The target was DNAase.

Target sequence: MIRVVTKSQASIDALKPAFRACPNDFAVMLHEIEAGRVSVYHIQGEEVDCLLAGEVRGDTYFIWAAVGKNALKATRVLSEFVKQNDLTAMACHSYFPLVVRLLKRLGGVTESTHGNAKYLKWRL

Starting binder sequence: PEDAEDVIDLLEEAMEDEGAREAIYELLDQLEELFRNDQMSDEEIEEVLDLLDEKVFFFLFSGRRR

Folding the sequences together gives this model.
Amino acid sequence: MIRVVTKSQASIDALKPAFRACPNDFAVMLHEIEAGRVSVYHIQGEEVDCLLAGEVRGDTYFIWAAVGKNALKATRVLSEFVKQNDLTAMACHSYFPLVVRLLKRLGGVTESTHGNAKYLKWRL
Amino acid sequence: PEDAEDVIDLLEEAMEDEGAREAIYELLDQLEELFRNDQMSDEEIEEVLDLLDEKVFFFLFSGRRR
């Protein structure tokens, strides 16, 4: 189940640890939420309990942050919803090399370097 | 600084405790440092990825680049 929780301060605050490598970006995300460009979702299932913030960028859904249980499976659940809305790809940044390695398990993930972070993109 | 095997054992234990979220973040940061310094074997890397993929874990991104 995917619930929109964009207006929940508790849900937004729970995403803060995702920004520990780039703490200024949390404040930027707060501004983008207030502007209506970034939405926050709670993805819940039997084995999944994940909060995820993201936005549509052209034909791609960009993930700002994800925190929770079984986030890779939550990403797969979200990808079916994103595909149904005529988007063709998902993308994210990560400052965490082990998270980059984990995300490559999704398959078809391309990687490029953007400053101190990696930009990851994969087709749906 | 602890070696990768010790950090992985602590992470696995912390993942069983809902109240240990800050400890999980600290242990993951330690593993990231060990990984950056080539102090993790291929086996240890795969064990961490399996823990993150198959068990309850925190999945973290950051950044807003357009």

All structures and changes in binding described here were predicted by computation, not measured.

For the first candidate, carrying E32A, M40L, I45Y and R64F, predicted binding was far lower than for the starting design, which remained the template. No reliable bound structure emerged. Binder Glu32, in helix 2, had rested against target Phe96, Pro97 and Leu98 and hydrogen-bonded to the Leu98 backbone. Alanine cannot form that side-chain bond, a plausible cost, although the changes were not tested separately.

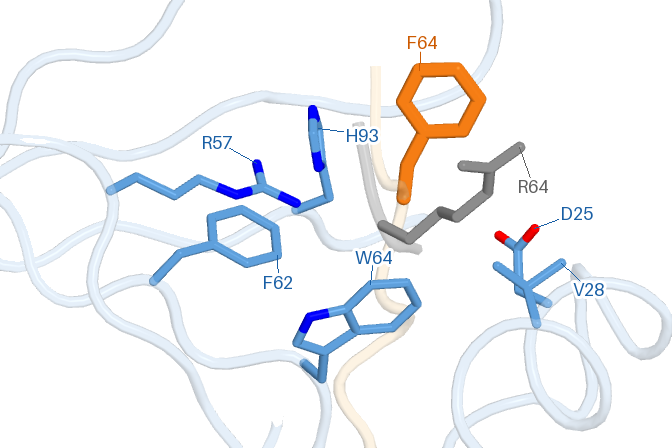
R64F near target Asp25, Arg57 and Trp64, with the old side chain in gray, the new one in orange and target residues in blue. Throughout, dashed lines are the polar contacts of just the one model drawn; the description keeps to bonds found in a majority of the models.

It seemed that L49H, F59M, S62Q and R65A left predicted affinity lower, and the template stood. In helix 3, binder Leu49 had lain against target Arg101, Leu102 and Arg105. Histidine hydrogen-bonded to the target's Leu98 backbone but lost Arg105, and this polar ring may have fitted the site less well. Binder Met59 moved toward target Pro17 and Ala18, while binder Gln62 traded target Tyr95 for Trp64.

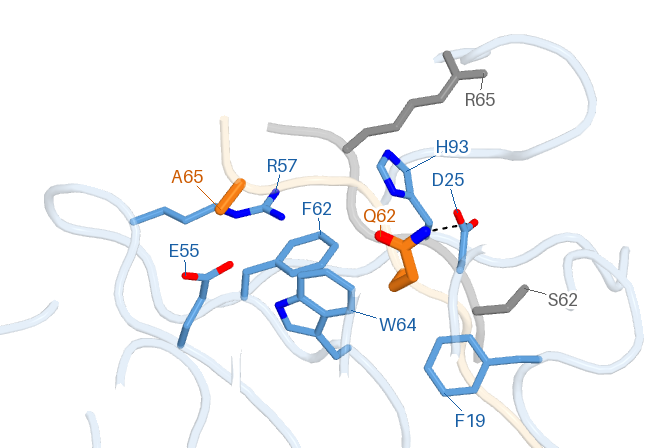
S62Q and R65A near target Phe19, Arg57 and Trp64.

The binder bearing L49W, F58L and R65I was predicted to underperform the template and was set aside. Binder Trp49 reached target Leu72 but lost Arg101, Leu58 shifted from target Val67 to Leu72, and Ile65 found target Phe62, His93 and Tyr119. Meanwhile, binder Asp53 lost its contact with target Leu102 and its salt bridge to Arg105, suggesting that the bulky tryptophan had disturbed helix 3.

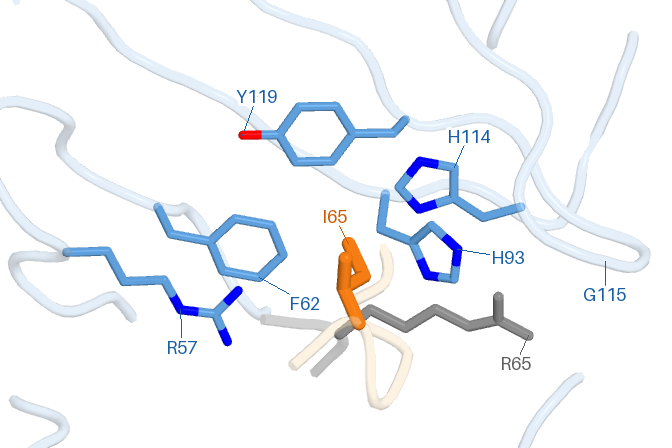
R65I near target Phe62, His93 and Tyr119.

The M40D, E46Q and K55F variant lost much of its predicted affinity and was dropped. Its placement on the target was uncertain. Binder Met40 and Lys55 had only grazed the target, whereas Glu46 had formed a salt bridge with target Arg105. Removing negative charge beside that arginine may have contributed.

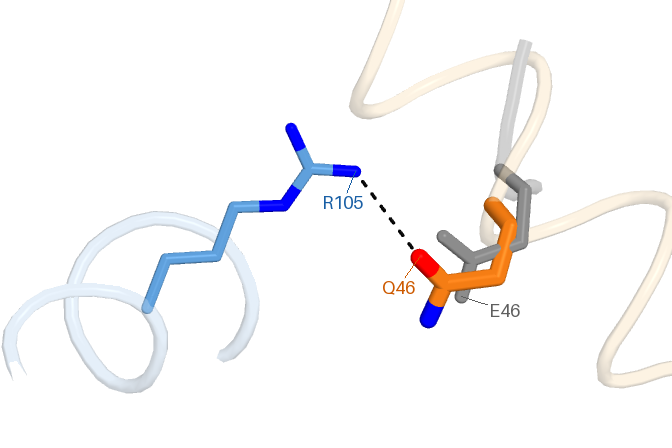
E46Q near target Arg105.

The call for F61I, R64P, R65P and R66N was that predicted binding was flat, so the template was kept. In the binder's short strand, Ile61 retained target Cys92 and Leu103 but lost phenylalanine's contacts with Ile63, Ala65 and Ala66. Binder Pro64 and Pro65 settled against target Asp25 and Trp64, respectively. R66N removed salt bridges to target Glu32 and Glu55, but also repulsion from Arg37 and Arg57, so gains and losses may have cancelled.

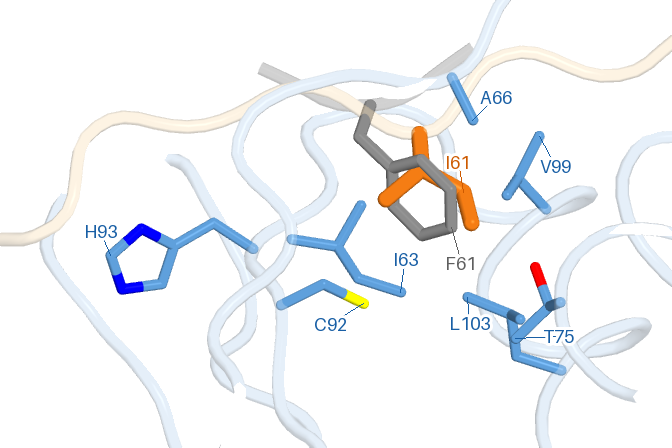
F61I near target Ile63, Cys92 and Leu103.

As far as predicted binding went, L60Q, S62I and R64V were neutral, and none was adopted. Binder Gln60 kept target Ala18 but lost Phe96, while Ile62 kept target Tyr95 and exchanged Phe19 for His93. Binder Val64 lacked the earlier backbone hydrogen bond to target Arg57. This end of the binder appeared to tolerate some rearrangement.

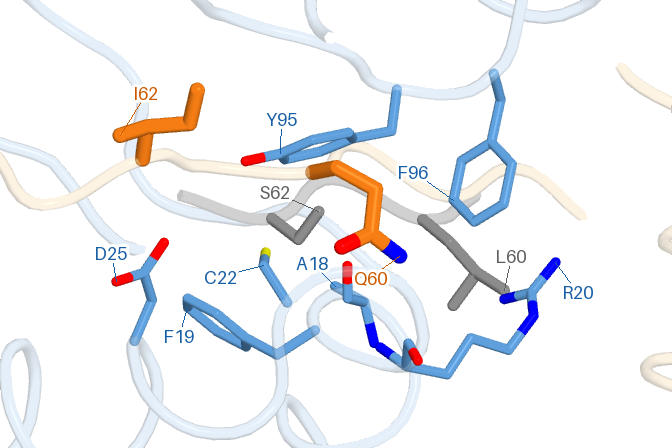
L60Q and S62I near target Ala18, Phe19 and Tyr95, with the old binder overlaid on the new pose.

For F35L, R36A and F59W, predicted binding was steady, and the template was unchanged. Binder Leu35 still touched target Pro97 and Leu98 but no longer Arg101, and Ala36 gave up Pro97 and a hydrogen bond to the target's Tyr95 backbone. Binder Trp59 met target Val99 instead of Ala71 and Leu103. New contacts from binder Ile45 and Val48 to target Arg101 and Leu98 may have compensated.

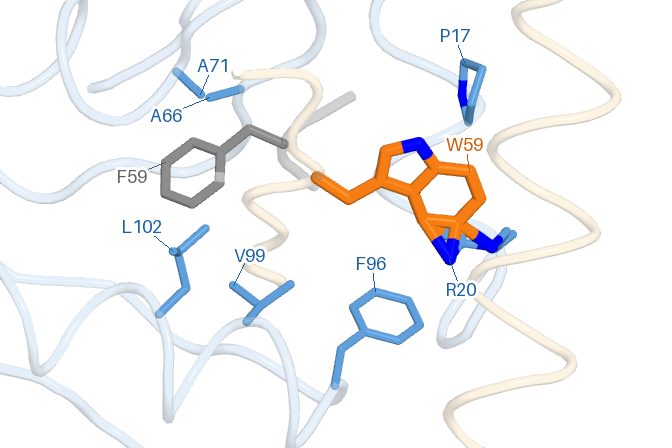
F59W near target Ala71, Phe96 and Val99.

It appeared that L31I, E46F and R65E left modelled affinity lower, and they were discarded. Binder position 31 stayed marginal, and Glu65 gained contact with target His114. Binder Phe46 could not replace the salt bridge to target Arg105, and binder Leu49 also stopped packing against that arginine. An uncharged ring probably suited this basic surface poorly.

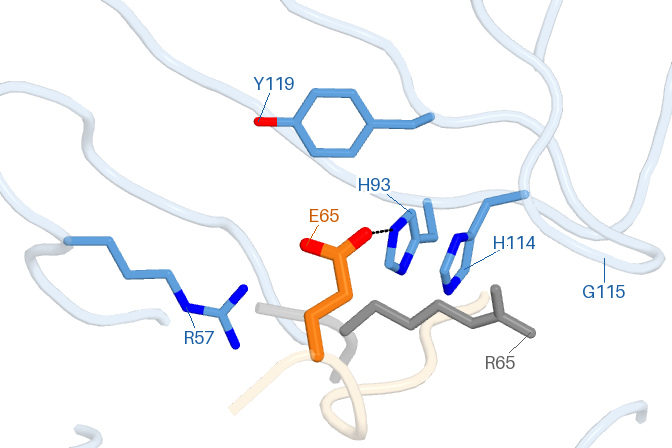
R65E near target Arg57, His93 and His114.

The candidate bearing I45V, E46D and F57M performed like the template in the prediction and did not replace it. Binder Val45 remained peripheral, and Met57 lost phenylalanine's contact with target Leu102. The shorter binder Asp46 scarcely reached target Arg105, implying that negative charge in this region might matter more than that particular salt bridge.

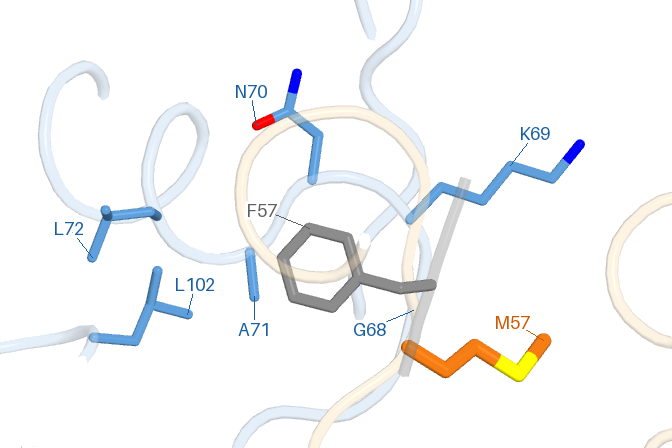
F57M near target Gly68, Lys69 and Leu102.

The E32N, R64S and R65A variant gained predicted affinity and became the template. Binder Asn32 preserved the packing on target Phe96, Pro97 and Leu98 and the hydrogen bond to the Leu98 backbone, showing that these contacts needed no charge. Binder Ser64 lay against target His93 in place of a backbone bond to Arg57, and Ala65 made only glancing contacts. Shedding positive charge near target Arg57 may have helped, although earlier candidates lacking these arginines had not improved.

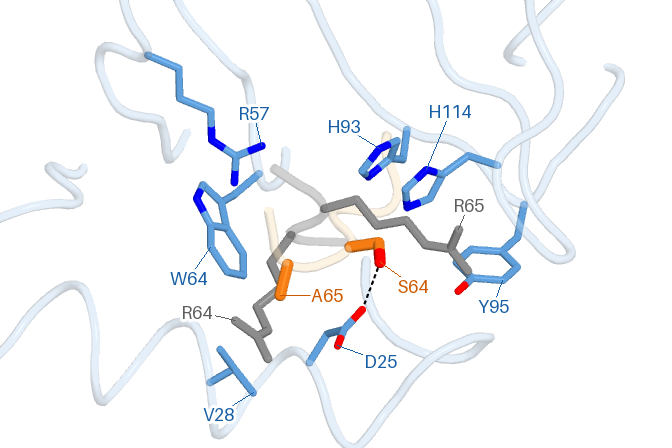
R64S and R65A near target Asp25, Arg57 and His93.

The call for F35Y, D42E and G63A was that predicted binding was up, and all three entered the template. Binder Tyr35 kept the ring's contacts with target Pro97, Leu98 and Arg101. Binder Asp42 had made no lasting contact, whereas the longer glutamate formed a salt bridge with target Arg101, a plausible source of gain. Binder Ala63 touched target Asp25 and formed a backbone hydrogen bond to His93, replacing glycine's bond to Trp64.

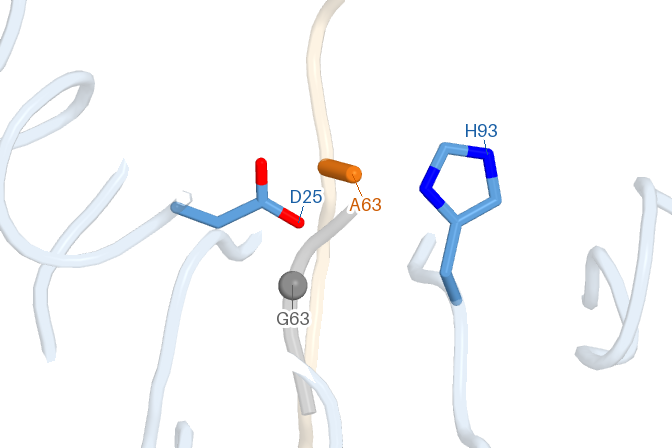
G63A near target Asp25 and His93, with the old binder overlaid on the new pose.

As far as modelled binding went, L49E, E54Y, L60M and R66Y were detrimental, and the template was retained. Binder Glu49 formed salt bridges with target Arg101 and Arg105, but lost leucine's packing on Leu98, Leu102 and Arg105, while binder Glu46 lost its own bridges to both arginines. The new charge thus seemed merely to displace an existing one at the expense of hydrophobic contact. Binder Met60 moved from target Ile63 and Ala66 toward Pro17 and Phe96, and both new tyrosines stayed peripheral.

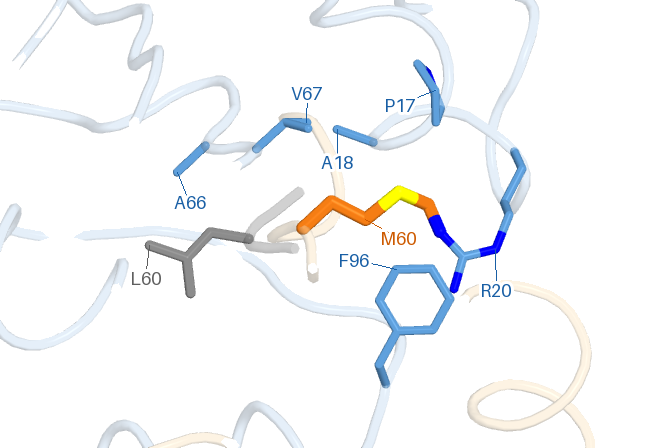
L60M near target Pro17, Ala18 and Phe96, with the old binder overlaid on the new pose.

For F58K, S62F and R66N, predicted binding was much lower, and the candidate was rejected. In the template, binder Phe58 had covered target Ala71, Val99 and Leu102, a hydrophobic patch that the charged lysine abandoned. Binder Ser62 had fitted against target Phe62, Trp64 and His93. Phenylalanine lost that packing, and its backbone hydrogen bond switched from target Trp64 to His93. Either loss could have mattered, while binder Asn66 gained a backbone bond to target His114.

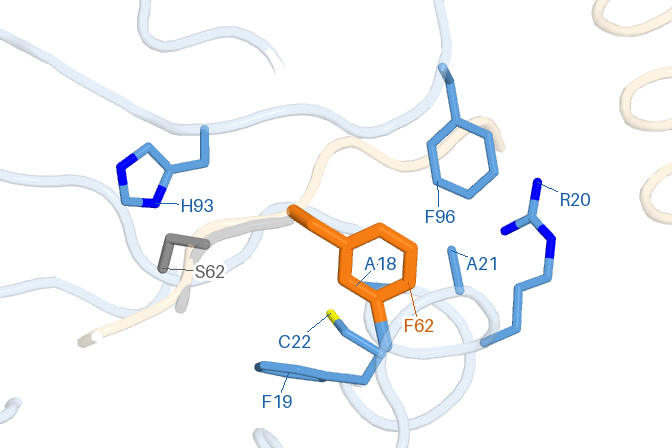
S62F near target Phe19, Cys22 and His93.

It seemed that L49Y, F58K, F59M and F61L left predicted affinity far lower, and none was kept. No dependable complex was obtained. Binder Leu49 and Phe58 had both contacted target Leu102, Phe59 had lain against target Pro17, Val67 and Phe96, and Phe61 against target Phe19, Cys22 and Tyr95. Altering so much of the hydrophobic interface at once was probably too disruptive.

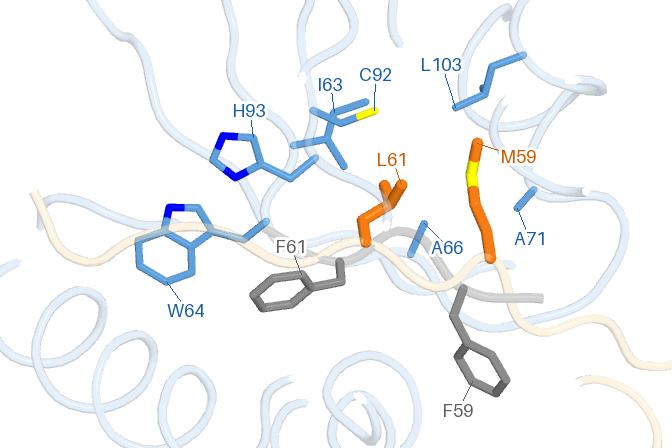
F61L and F59M near target Trp64, Ala66 and His93.

The binder bearing L28F, F59M, L60A and R66N was predicted to outperform the template and succeeded it. Binder Leu28, in helix 2, had only brushed target Arg20, whereas phenylalanine reached Phe96, Leu98 and Val99. This added hydrophobic contact was a likely contributor, though it was not isolated. Binder Met59 packed only on target Ala18, Ala60 made light contacts, and Asn66 removed a positive charge near target Arg37 and Arg57. Binder Val56 also gained a backbone hydrogen bond with target Asn70.

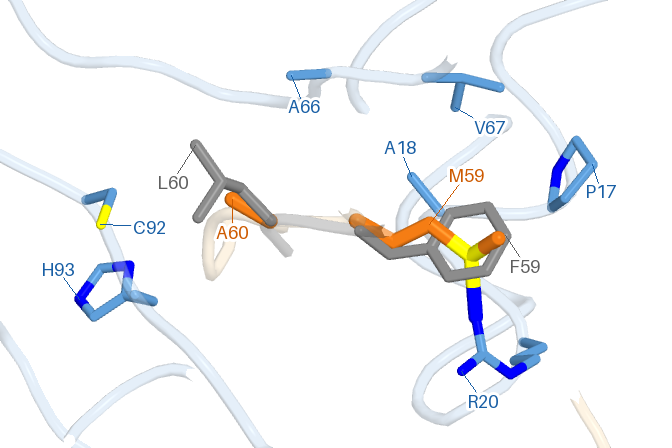
F59M and L60A near target Ala18, Arg20 and Ala66.

The F28Y, D29L and I45L variant lost a great deal of predicted affinity and was not carried forward. Binder Tyr28 kept target Phe96 and Leu98 but lost Val99, perhaps because its hydroxyl was ill suited to that nonpolar site. Binder Leu29 exchanged a salt bridge with target Arg20 for contact with Phe96, although binder Glu22 took up the arginine. Binder Leu45 remained marginal, and Tyr25 and Leu52 lost target Pro17 and Leu102, respectively.

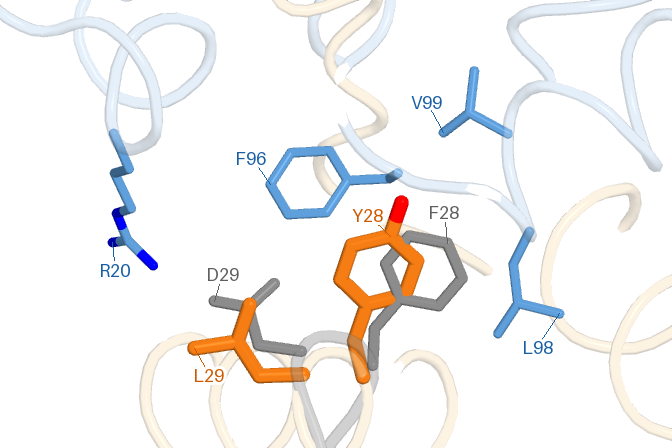
F28Y and D29L near target Arg20, Phe96 and Val99.

The call for F28W, F57N and A63T was that predicted binding was down, leaving the template in place. Binder Trp28 retained target Leu98 and Val99 but lost Phe96, suggesting that the larger ring fitted less well. Binder Asn57 only skimmed target Gly68 and Lys69, where phenylalanine had packed. Binder Thr63 lost the backbone hydrogen bond to target His93, and its new bond to the target's Ile63 backbone evidently did not offset the combined losses.

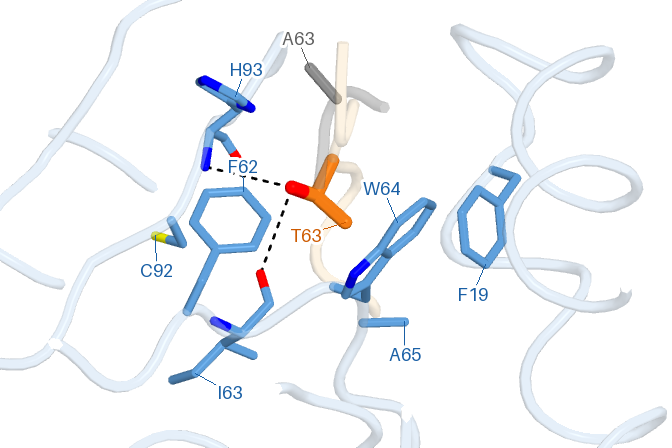
A63T near target Ile63, Trp64 and His93, with the old binder overlaid on the new pose.

As far as predicted binding went, L49Y, A60I and F61Y were strongly detrimental, and the template stayed. Binder Tyr49 hydrogen-bonded to target Arg105 but lost Arg101, while binder Glu46 and Asp50 lost salt bridges to target Arg101 and Arg105, respectively. Binder Tyr61 lacked phenylalanine's packing on target Phe19 and its backbone bond with His93, and Ile60 added no firm contact. The larger side chains may have unsettled both helix 3 and the strand.

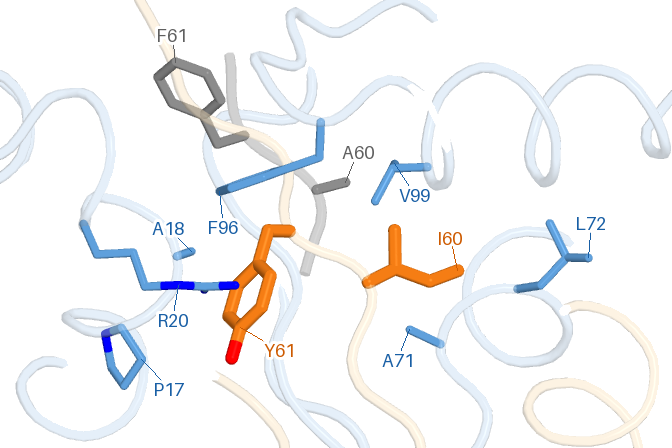
F61Y and A60I near target Ala18, Phe96 and Val99.

For E46K, K55M and F58L, predicted binding was far lower, and the changes were discarded. The complex could not be modelled with confidence. Binder Lys55 had made no stable contact, but E46K put a positive charge where glutamate had paired with target Arg101 and Arg105, and F58L removed a ring from target Ala71 and Leu102. Repulsion and poorer packing were both plausible causes.

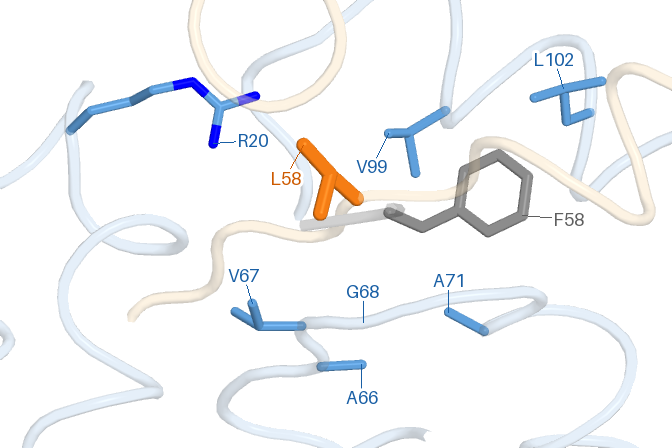
F58L near target Ala71, Val99 and Leu102.

The best design overall was the last template, which carried L28F, E32N, F35Y, D42E, F59M, L60A, G63A, R64S, R65A and R66N. It was predicted to bind far better than the starting design, with a confidently modelled interface.

Final binder sequence: PEDAEDVIDLLEEAMEDEGAREAIYELFDQLNELYRNDQMSEEEIEEVLDLLDEKVFFMAFSASAN

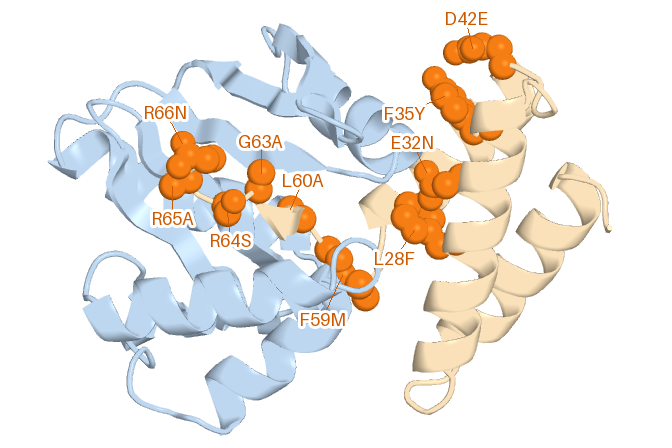
The final complex, with the target in pale blue, the binder in pale orange and side chains that differ from the start as orange spheres.

Because changes were always made in groups, individual preferences were inferred. The predictions favored hydrophobic cover of the target surface from Phe96 to Leu102, supplied by binder Phe28, Tyr35, Leu49, Leu52 and Phe58. Binder position 32 appeared to need a side chain able to hydrogen-bond to the target's Leu98 backbone, and neutral asparagine sufficed. Acidic residues at binder positions 42, 46, 50 and 53 complemented target Arg101 and Arg105, as binder Asp29 did target Arg20. Along the strand, binder Phe61, Ser62 and Ala63 made backbone hydrogen bonds with target His93 and Trp64, and the favored design had alanine at position 60 and an uncharged tail.

The predictions disfavored candidates with tyrosine or tryptophan at binder position 28, aromatic or charged replacements for Leu49, lysine or leucine in place of Phe58, an aromatic ring at position 62, or loss of the negative charge at position 46.